# Fitting a helical minibinder to a MoaD/ThiS family protein

A protein surface that mixes greasy and charged groups poses an awkward chemical problem. Covering its nonpolar side chains is favorable, but stripping water from the charges beside them carries a cost. The target here, a bacterial MoaD/ThiS family protein, has such a surface, with aromatic and aliphatic residues lying among arginines across its strands and loops.

Target sequence: MKVKVRLFGTLGKKFPDHDPLNGFEVEIPKDAGVNDLIDQLDIPKSKIGLVSVQGCMVKADKTLKQGDYIRIYRPIFGG

Starting minibinder: HFLAFLFAMKSPTARRVGRIVLRMLRRASSRSAERLVEAYYRYLAGMVREGEEEDALELARDMLNPFQ

Predicted starting complex, target first:
């Protein structure tokens, strides 16, 4: 199935086809979750802060659907 | 008030983030929701302090959606 992923900050620089405003399309297995998406993108969990799916904050165990729009933000390490 | 930092910023974008946090706080109907909004504020304020104001605004809009 296909989902659209938008990576914020410097996260998207790893992917040449990622557009900072529109993200990029990613193909993932059916019944894949947010964790499976992150693993496939090969982004260390230490670089993942918050994730939203269809405009709602979610936990990493959220199951994804065809056509979902995922936004991935970097962590904020406060002083 | 804990929101004072965002409204003290000269940036219009930071003030917009502050207004979104205030909207979430006004719509919070439980102590658990209020604590969630306070955690969201700390995250957004951190982004603003690091100069990521536009990303903070986009994230704040995502955080607000479930409250509307």
């Amino acid at each position: 199935m296909k989902v659209k992923v938008r990576l914020f900050g410097t996260l998207g620089k790893k992917f040449p086809d990622h557009d900072p405003l529109n993200g990029f399309e990613v193909e993932i297995p059916k019944d894949a979750g947010v964790n499976d998406l992150i693993d496939q993108l090969d982004i260390p969990k230490s670089k993942i802060g918050l994730v939203s799916v269809q405009g709602c904050m979610v936990k990493a165990d959220k199951t994804l659907k065809q056509g979902d729009y995922i936004r991935i933000y970097r962590p904020i390490f406060g002083g | 008030h804990f929101l004072a930092f965002l409204f003290a910023m000269k940036s219009p974008t930071a003030r917009r983030v502050g207004r979104i946090v205030l909207r979430m706080l006004r719509r919070a109907s439980s102590r658990s929701a209020e604590r969630l909004v306070e955690a969201y504020y700390r995250y957004l304020a951190g982004m603003v302090r690091e100069g990521e104001e536009e990303d903070a605004l986009e994230l704040a809009r995502d955080m607000l959606n479930p409250f509307q």

All structures and outcomes below were computed, and none was tested at the bench. A script chose the mutations, applying each set to the best design so far. Mutations always refer to the binder.

## 1. Met47Trp and Asp62Asn

Per the model, Met47Trp with Asp62Asn probably impaired recognition of the target relative to the starting design. Helix 3 gained a bulky ring and helix 4 lost a negative charge. Neither design could be placed reliably on the target, so no contacts explained the difference.

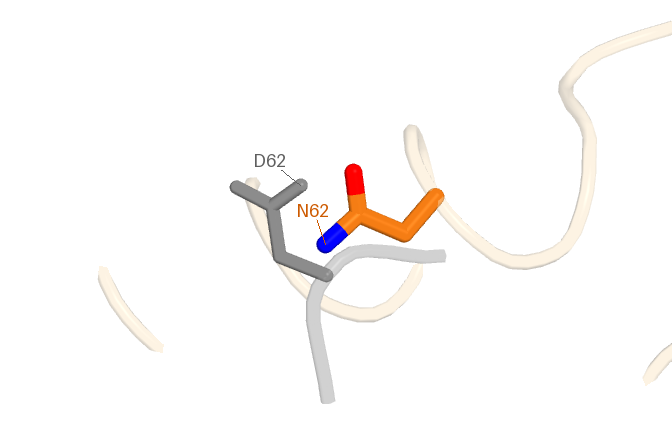
Asp62Asn, with the old binder laid onto the new pose and no target residue near enough to draw; close-ups show old side chains in gray, new ones in orange and target residues in blue. In every panel, a dashed line is a polar contact in that particular model; a bond that most other predictions lack is treated as absent in the text.

## 2. Glu50Asn and Glu52Met

Glu50Asn with Glu52Met likely disfavored complex formation in the prediction. The pair removed acids from helix 3 and the following loop. The binding mode remained unresolved, and the starting design stayed.

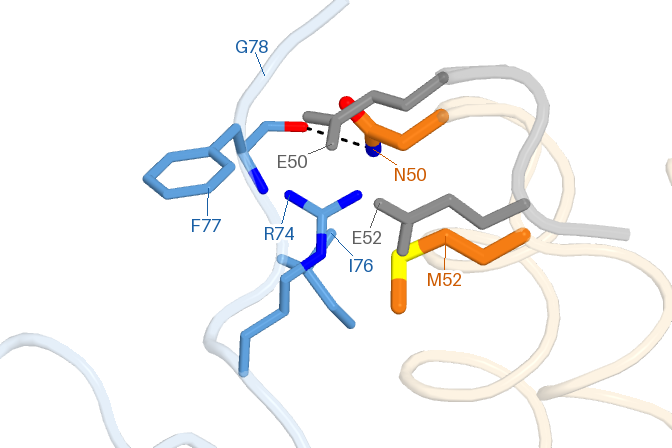
Glu50Asn and Glu52Met with target Arg74, Ile76, Phe77 and Gly78.

## 3. Glu50Asp and Asp62Asn

For the Glu50Asp and Asp62Asn mutant, expected binding was weaker than the starting design's. One acid was shortened and another became an amide, but there was no trustworthy complex in which to interpret either change.

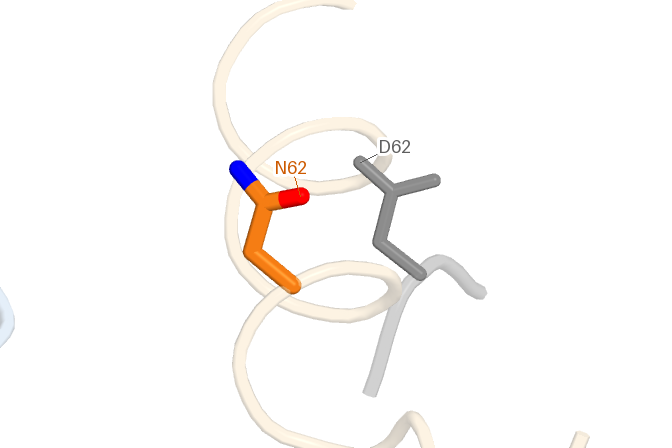
Asp62Asn, with the old binder laid onto the new pose and no target residue in range.

## 4. Glu50Ala and Glu52Lys

With Glu50Ala and Glu52Lys, the binder was expected to bind less tightly. A more positive binder might suit an arginine-bearing surface poorly, although no dependable structure backed that inference.

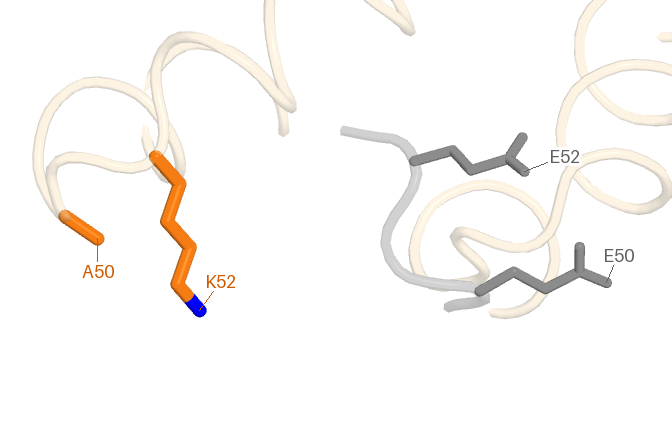
Glu50Ala and Glu52Lys, with the old binder overlaid on the new pose and no target residue nearby.

## 5. Glu50Phe, Asp62Arg and Asn65Ile

The binder was changed by Glu50Phe, Asp62Arg and Asn65Ile, and the predicted result was impaired binding. Adding hydrophobic side chains and reversing a charge left its placement uncertain, and the mutant was dropped.

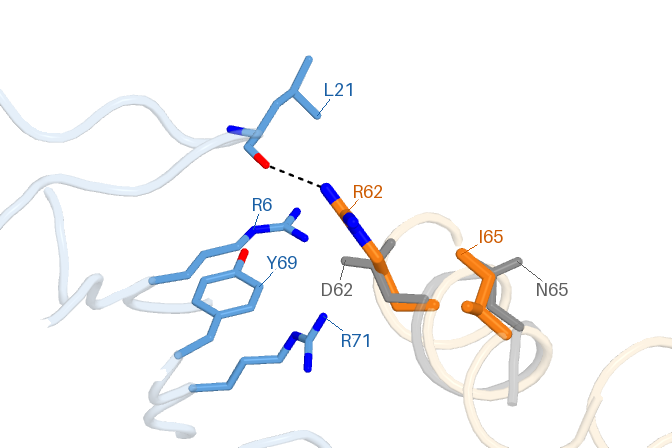
Asp62Arg and Asn65Ile with target Arg6, Leu21, Tyr69 and Arg71, the old binder laid onto the new pose.

## 6. Glu58Lys and Leu59His

According to the model, Glu58Lys with Leu59His probably impaired recognition. On helix 4, an acid turned basic and its greasy neighbor became more polar. No reliable contacts were available to explain the loss.

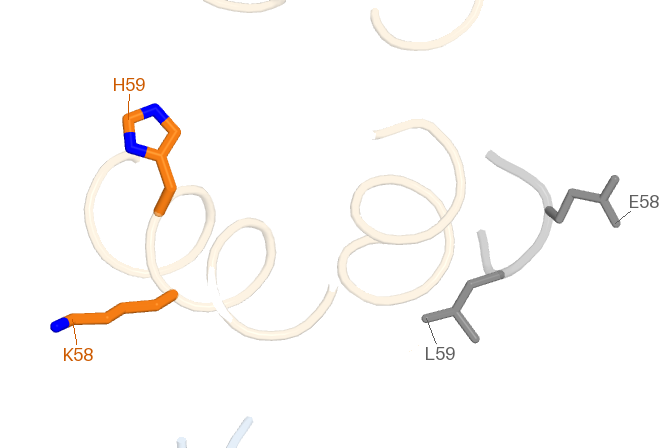
Glu58Lys and Leu59His, with the old binder laid onto the new pose and no target residue in range.

## 7. Asp55Ser and Glu58Thr

Asp55Ser with Glu58Thr likely disfavored the modelled complex. Small hydroxyl-bearing side chains replaced acids on helix 4 without giving the binder a definite position on the target.

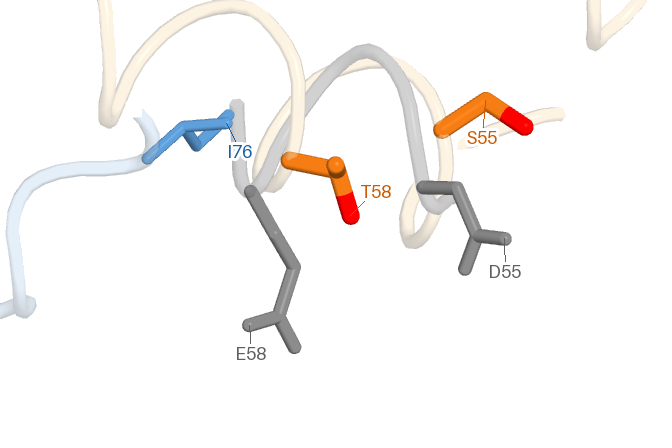
Asp55Ser and Glu58Thr with target Ile76, the old binder laid onto the new pose.

## 8. Tyr43Leu and Glu50Gln

For the Tyr43Leu and Glu50Gln mutant, predicted binding was weaker than that of the best design so far, still the starting sequence. Helix 3 lost a phenol ring and a charge, but the complex was too uncertain to reveal a cause.

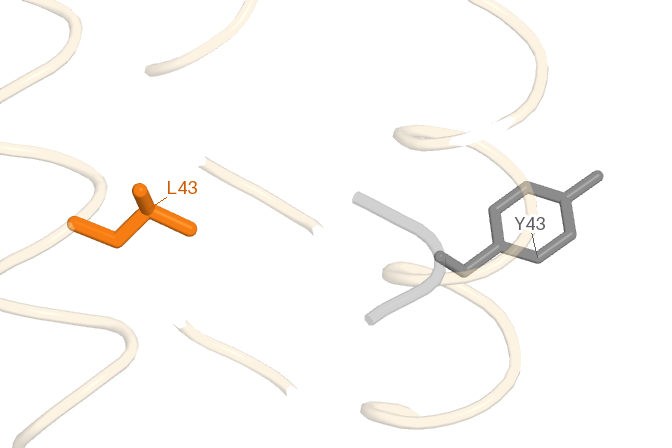
Tyr43Leu, with the old binder overlaid on the new pose and no target residue nearby.

## 9. Glu58Ile and Pro66Asn

With Glu58Ile and Pro66Asn, the binder was expected to bind far more tightly, and both mutations were carried forward. For the first time, the model placed it with confidence. On helix 4, Ile58 rested against target Phe8 and Arg71, while Asn66 lay against target Cys56 and Met57 and hydrogen-bonded to the Met57 backbone.

Isoleucine plausibly suited the aromatic ring and the arginine's hydrocarbon stem. Asparagine offered hydrogen-bond donors that proline lacks, and removing proline may also have relaxed the helix. Since the mutations arrived together, neither could take sole credit.

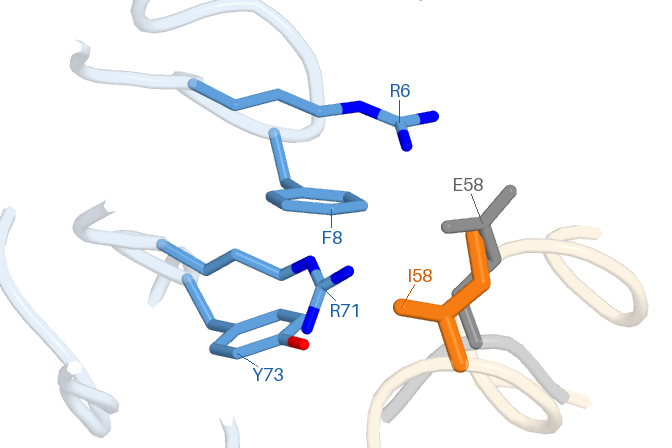
Glu58Ile with target Arg6, Phe8, Arg71 and Tyr73.

## 10. Tyr43Phe and Ile58Lys

Tyr43Phe and Ile58Lys were introduced, and what followed was a large loss of predicted binding. The binder no longer had a clear placement, and the mutant was discarded.

Its Tyr43 had hydrogen-bonded to the backbone of target Leu50 and Arg74 while touching Leu50 and Ile76. Phenylalanine lacks the hydroxyl for those bonds, and lysine at 58 would bring a positive charge beside target Arg71. Either could have done the damage.

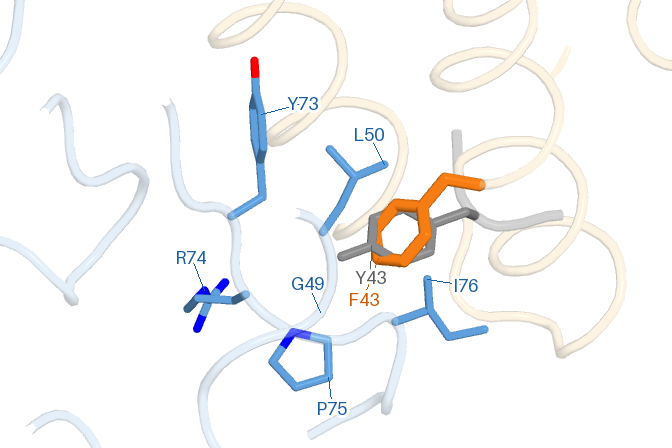
Tyr43Phe with target Leu50, Tyr73, Arg74 and Ile76.

## 11. Met47Phe and Val48Ile

Per the model, Met47Phe with Val48Ile probably enhanced recognition, making this the best design so far. On helix 3, Phe47 leaned on target Ile76 as methionine had, while position 48 made no consistent target contact before or after. A rigid ring may have fitted better than a flexible chain, but the unchanged partners left the gain unexplained.

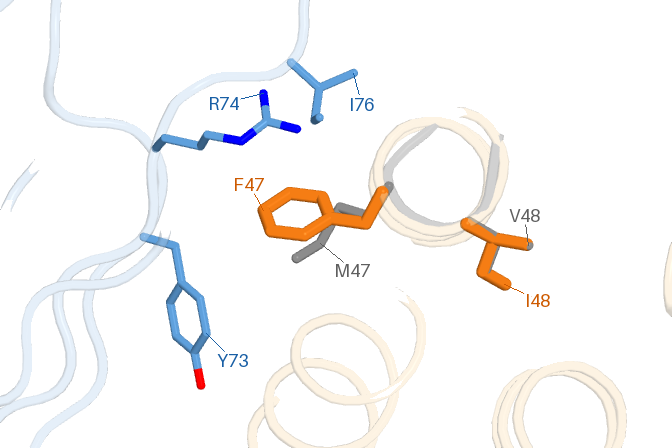
Met47Phe and Val48Ile with target Tyr73, Arg74 and Ile76.

## 12. Glu50Met and Asp55Glu

Glu50Met with Asp55Glu likely disfavored complex formation, by a wide computed margin, and was not kept. Binder Glu50 had formed a salt bridge with target Arg74, and binder Asp55 had sat against target Phe8. Methionine cannot form that ion pair, and a longer acid at 55 may have crowded the ring. The mutant had no well-defined binding mode.

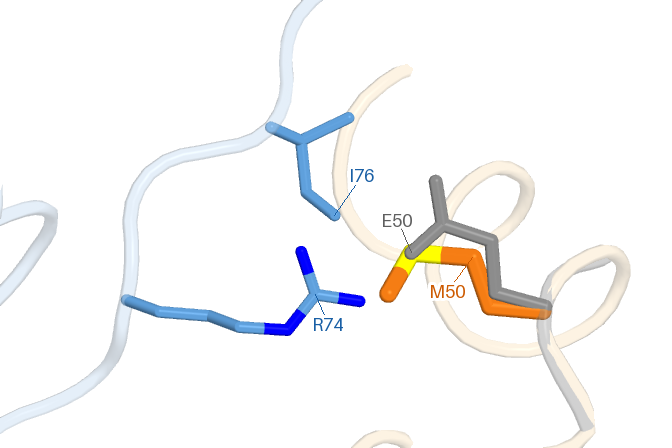
Glu50Met with target Arg74 and Ile76, the mutant laid onto the earlier design's pose.

## 13. His1Asn, Ser32Glu and Gly46Val

For the His1Asn, Ser32Glu and Gly46Val mutant, expected binding was stronger than that of the best design so far, and all three mutations were retained. Positions 1 and 32 had no stable contact with the target in either design. On helix 3, Gly46 had only grazed target Ile76, whereas valine nestled against it. Filling that hydrophobic gap was the most visible explanation, although the other mutations could have helped indirectly.

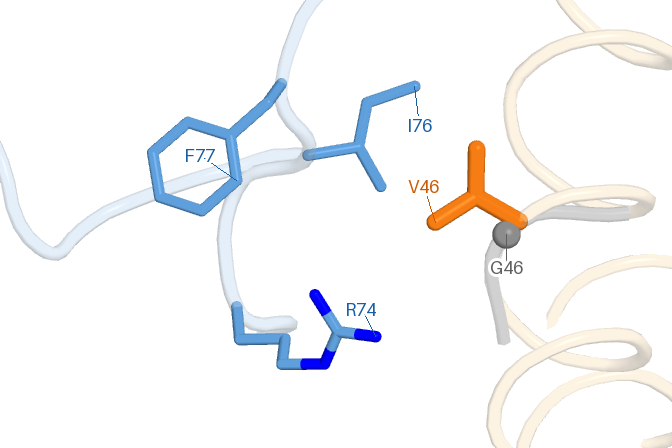
Gly46Val with target Arg74, Ile76 and Phe77.

## 14. Glu50His, Glu52Gln and Leu59Ile

With Glu50His, Glu52Gln and Leu59Ile, the binder was expected to bind far less tightly. Its position became uncertain, and the changes were rejected.

Binder Glu50 and Glu52 had both formed salt bridges with target Arg74, so replacing them presumably left that charge uncompensated. Binder Leu59 had fitted against target Met57 and Tyr73, and isoleucine, which branches closer to the backbone, may have disturbed that fit.

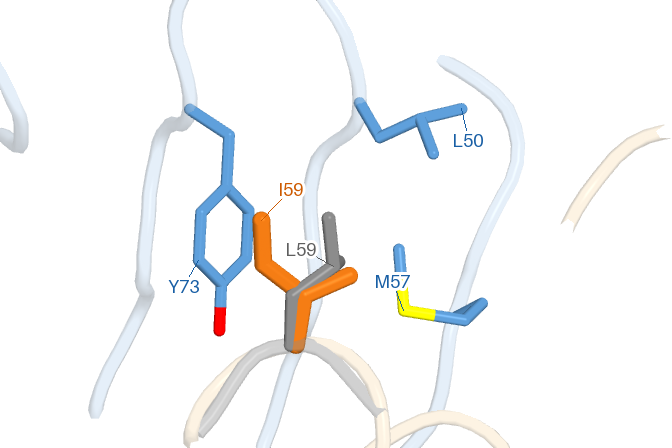
Leu59Ile with target Leu50, Met57 and Tyr73, the mutant laid onto the earlier design's pose.

## 15. Ile58Val and Asn66Arg

The binder received Ile58Val and Asn66Arg, and the predicted consequence was severely impaired binding, with no reliable pose. Valine is a carbon shorter than isoleucine and may have reached target Phe8 and Arg71 less well. A long, charged arginine may not have fitted where asparagine met target Cys56 and the Met57 backbone. Ile58 and Asn66 stayed.

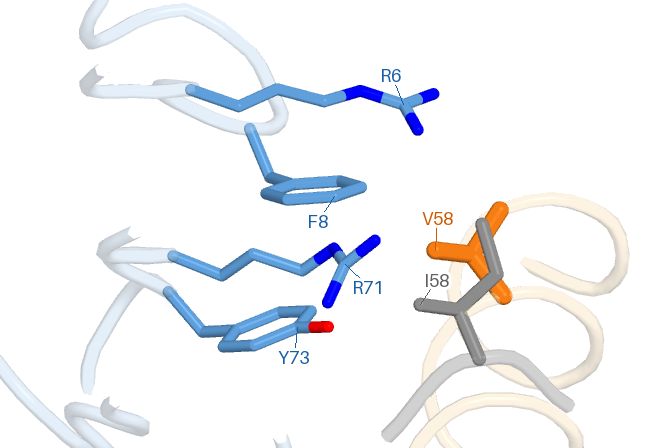
Ile58Val with target Arg6, Phe8, Arg71 and Tyr73.

## 16. Glu50Asp and Met63Arg

In the model, Glu50Asp with Met63Arg probably impaired recognition greatly. The mutant could not be placed with confidence and was set aside.

Aspartate kept the charge at 50 but perhaps lacked the reach for target Arg74. Arginine, meanwhile, put a charge where binder Met63 had made a nonpolar contact with target Met57. That alone might have caused the loss, so the importance of the acid's length remained open.

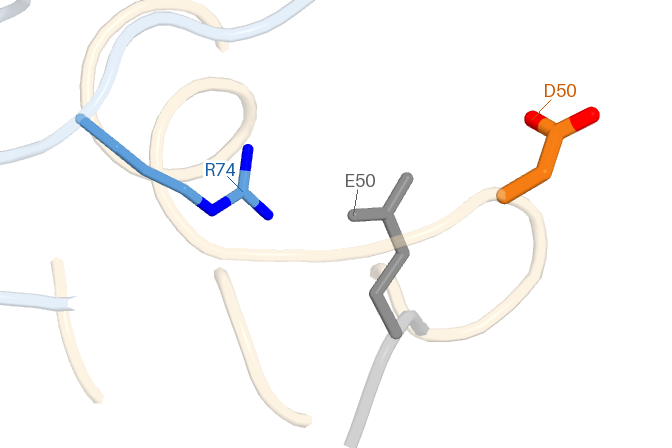
Glu50Asp with target Arg74, the mutant laid onto the earlier design's pose.

## 17. Tyr43Glu and Asn66Ser

Tyr43Glu with Asn66Ser likely disfavored complex formation, and the predicted loss was large. Glu43 still touched target Leu50 and Ile76 but lacked tyrosine's hydrogen bonds to the target backbone. Ser66 kept its contact and hydrogen bond with target Met57 but no longer touched Cys56. Elsewhere, binder Phe47 lost contact with target Tyr73.

The mutant was not kept. As with Tyr43Phe, the result suggested that tyrosine's hydrogen bonds mattered, though neither mutation was tested alone.

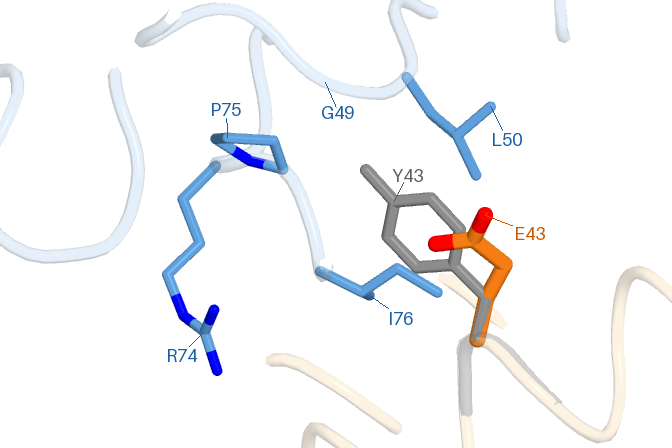
Tyr43Glu with target Gly49, Leu50, Arg74, Pro75 and Ile76.

## The resulting design

Mutant 13 was the best overall, with far better predicted binding than the start and a confidently modelled interface. It carried His1Asn, Ser32Glu, Gly46Val, Met47Phe, Val48Ile, Glu58Ile and Pro66Asn.

Final sequence: NFLAFLFAMKSPTARRVGRIVLRMLRRASSREAERLVEAYYRYLAVFIREGEEEDALILARDMLNNFQ

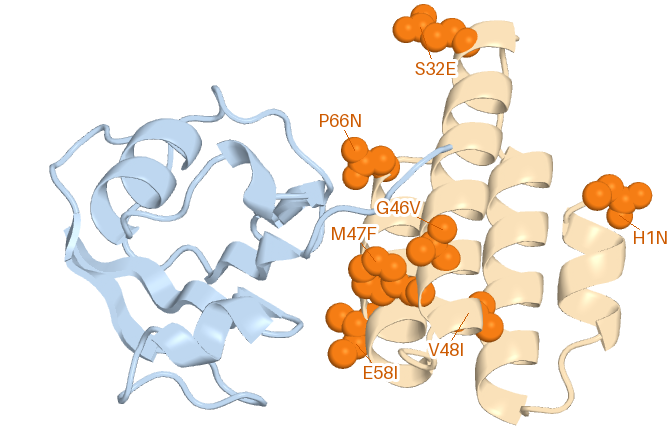
The whole final complex, with the target in pale blue, the binder in pale orange and side chains that differ from the start as orange spheres.

## What this target wants from a binder

The predictions favored hydrophobic packing bordered by acids and hydrogen bonds to the target backbone. On binder helix 3, that meant tyrosine at 43 to reach the backbone of target Leu50 and Arg74, with nonpolar Val46 and Phe47 covering target Ile76. Glutamates at 50 and 52 paired with target Arg74.

On helix 4, the favored design set Asp55 and Ile58 against target Phe8, and nonpolar Leu59 and Met63 against target Met57. Its Asp62 formed a salt bridge with target Arg71 and hydrogen bonds with target Ser52 and Tyr73. Asparagines at 65 and 66 bonded to the backbone of target Gly55 and Met57, respectively.

Every mutant combined changes, so lessons about single positions remain inferences. With that caveat, the predictions argued against removing the acids facing the target's arginines, replacing binder Tyr43 or Asn66, shortening Ile58, or putting positive charges at binder positions 58 and 63.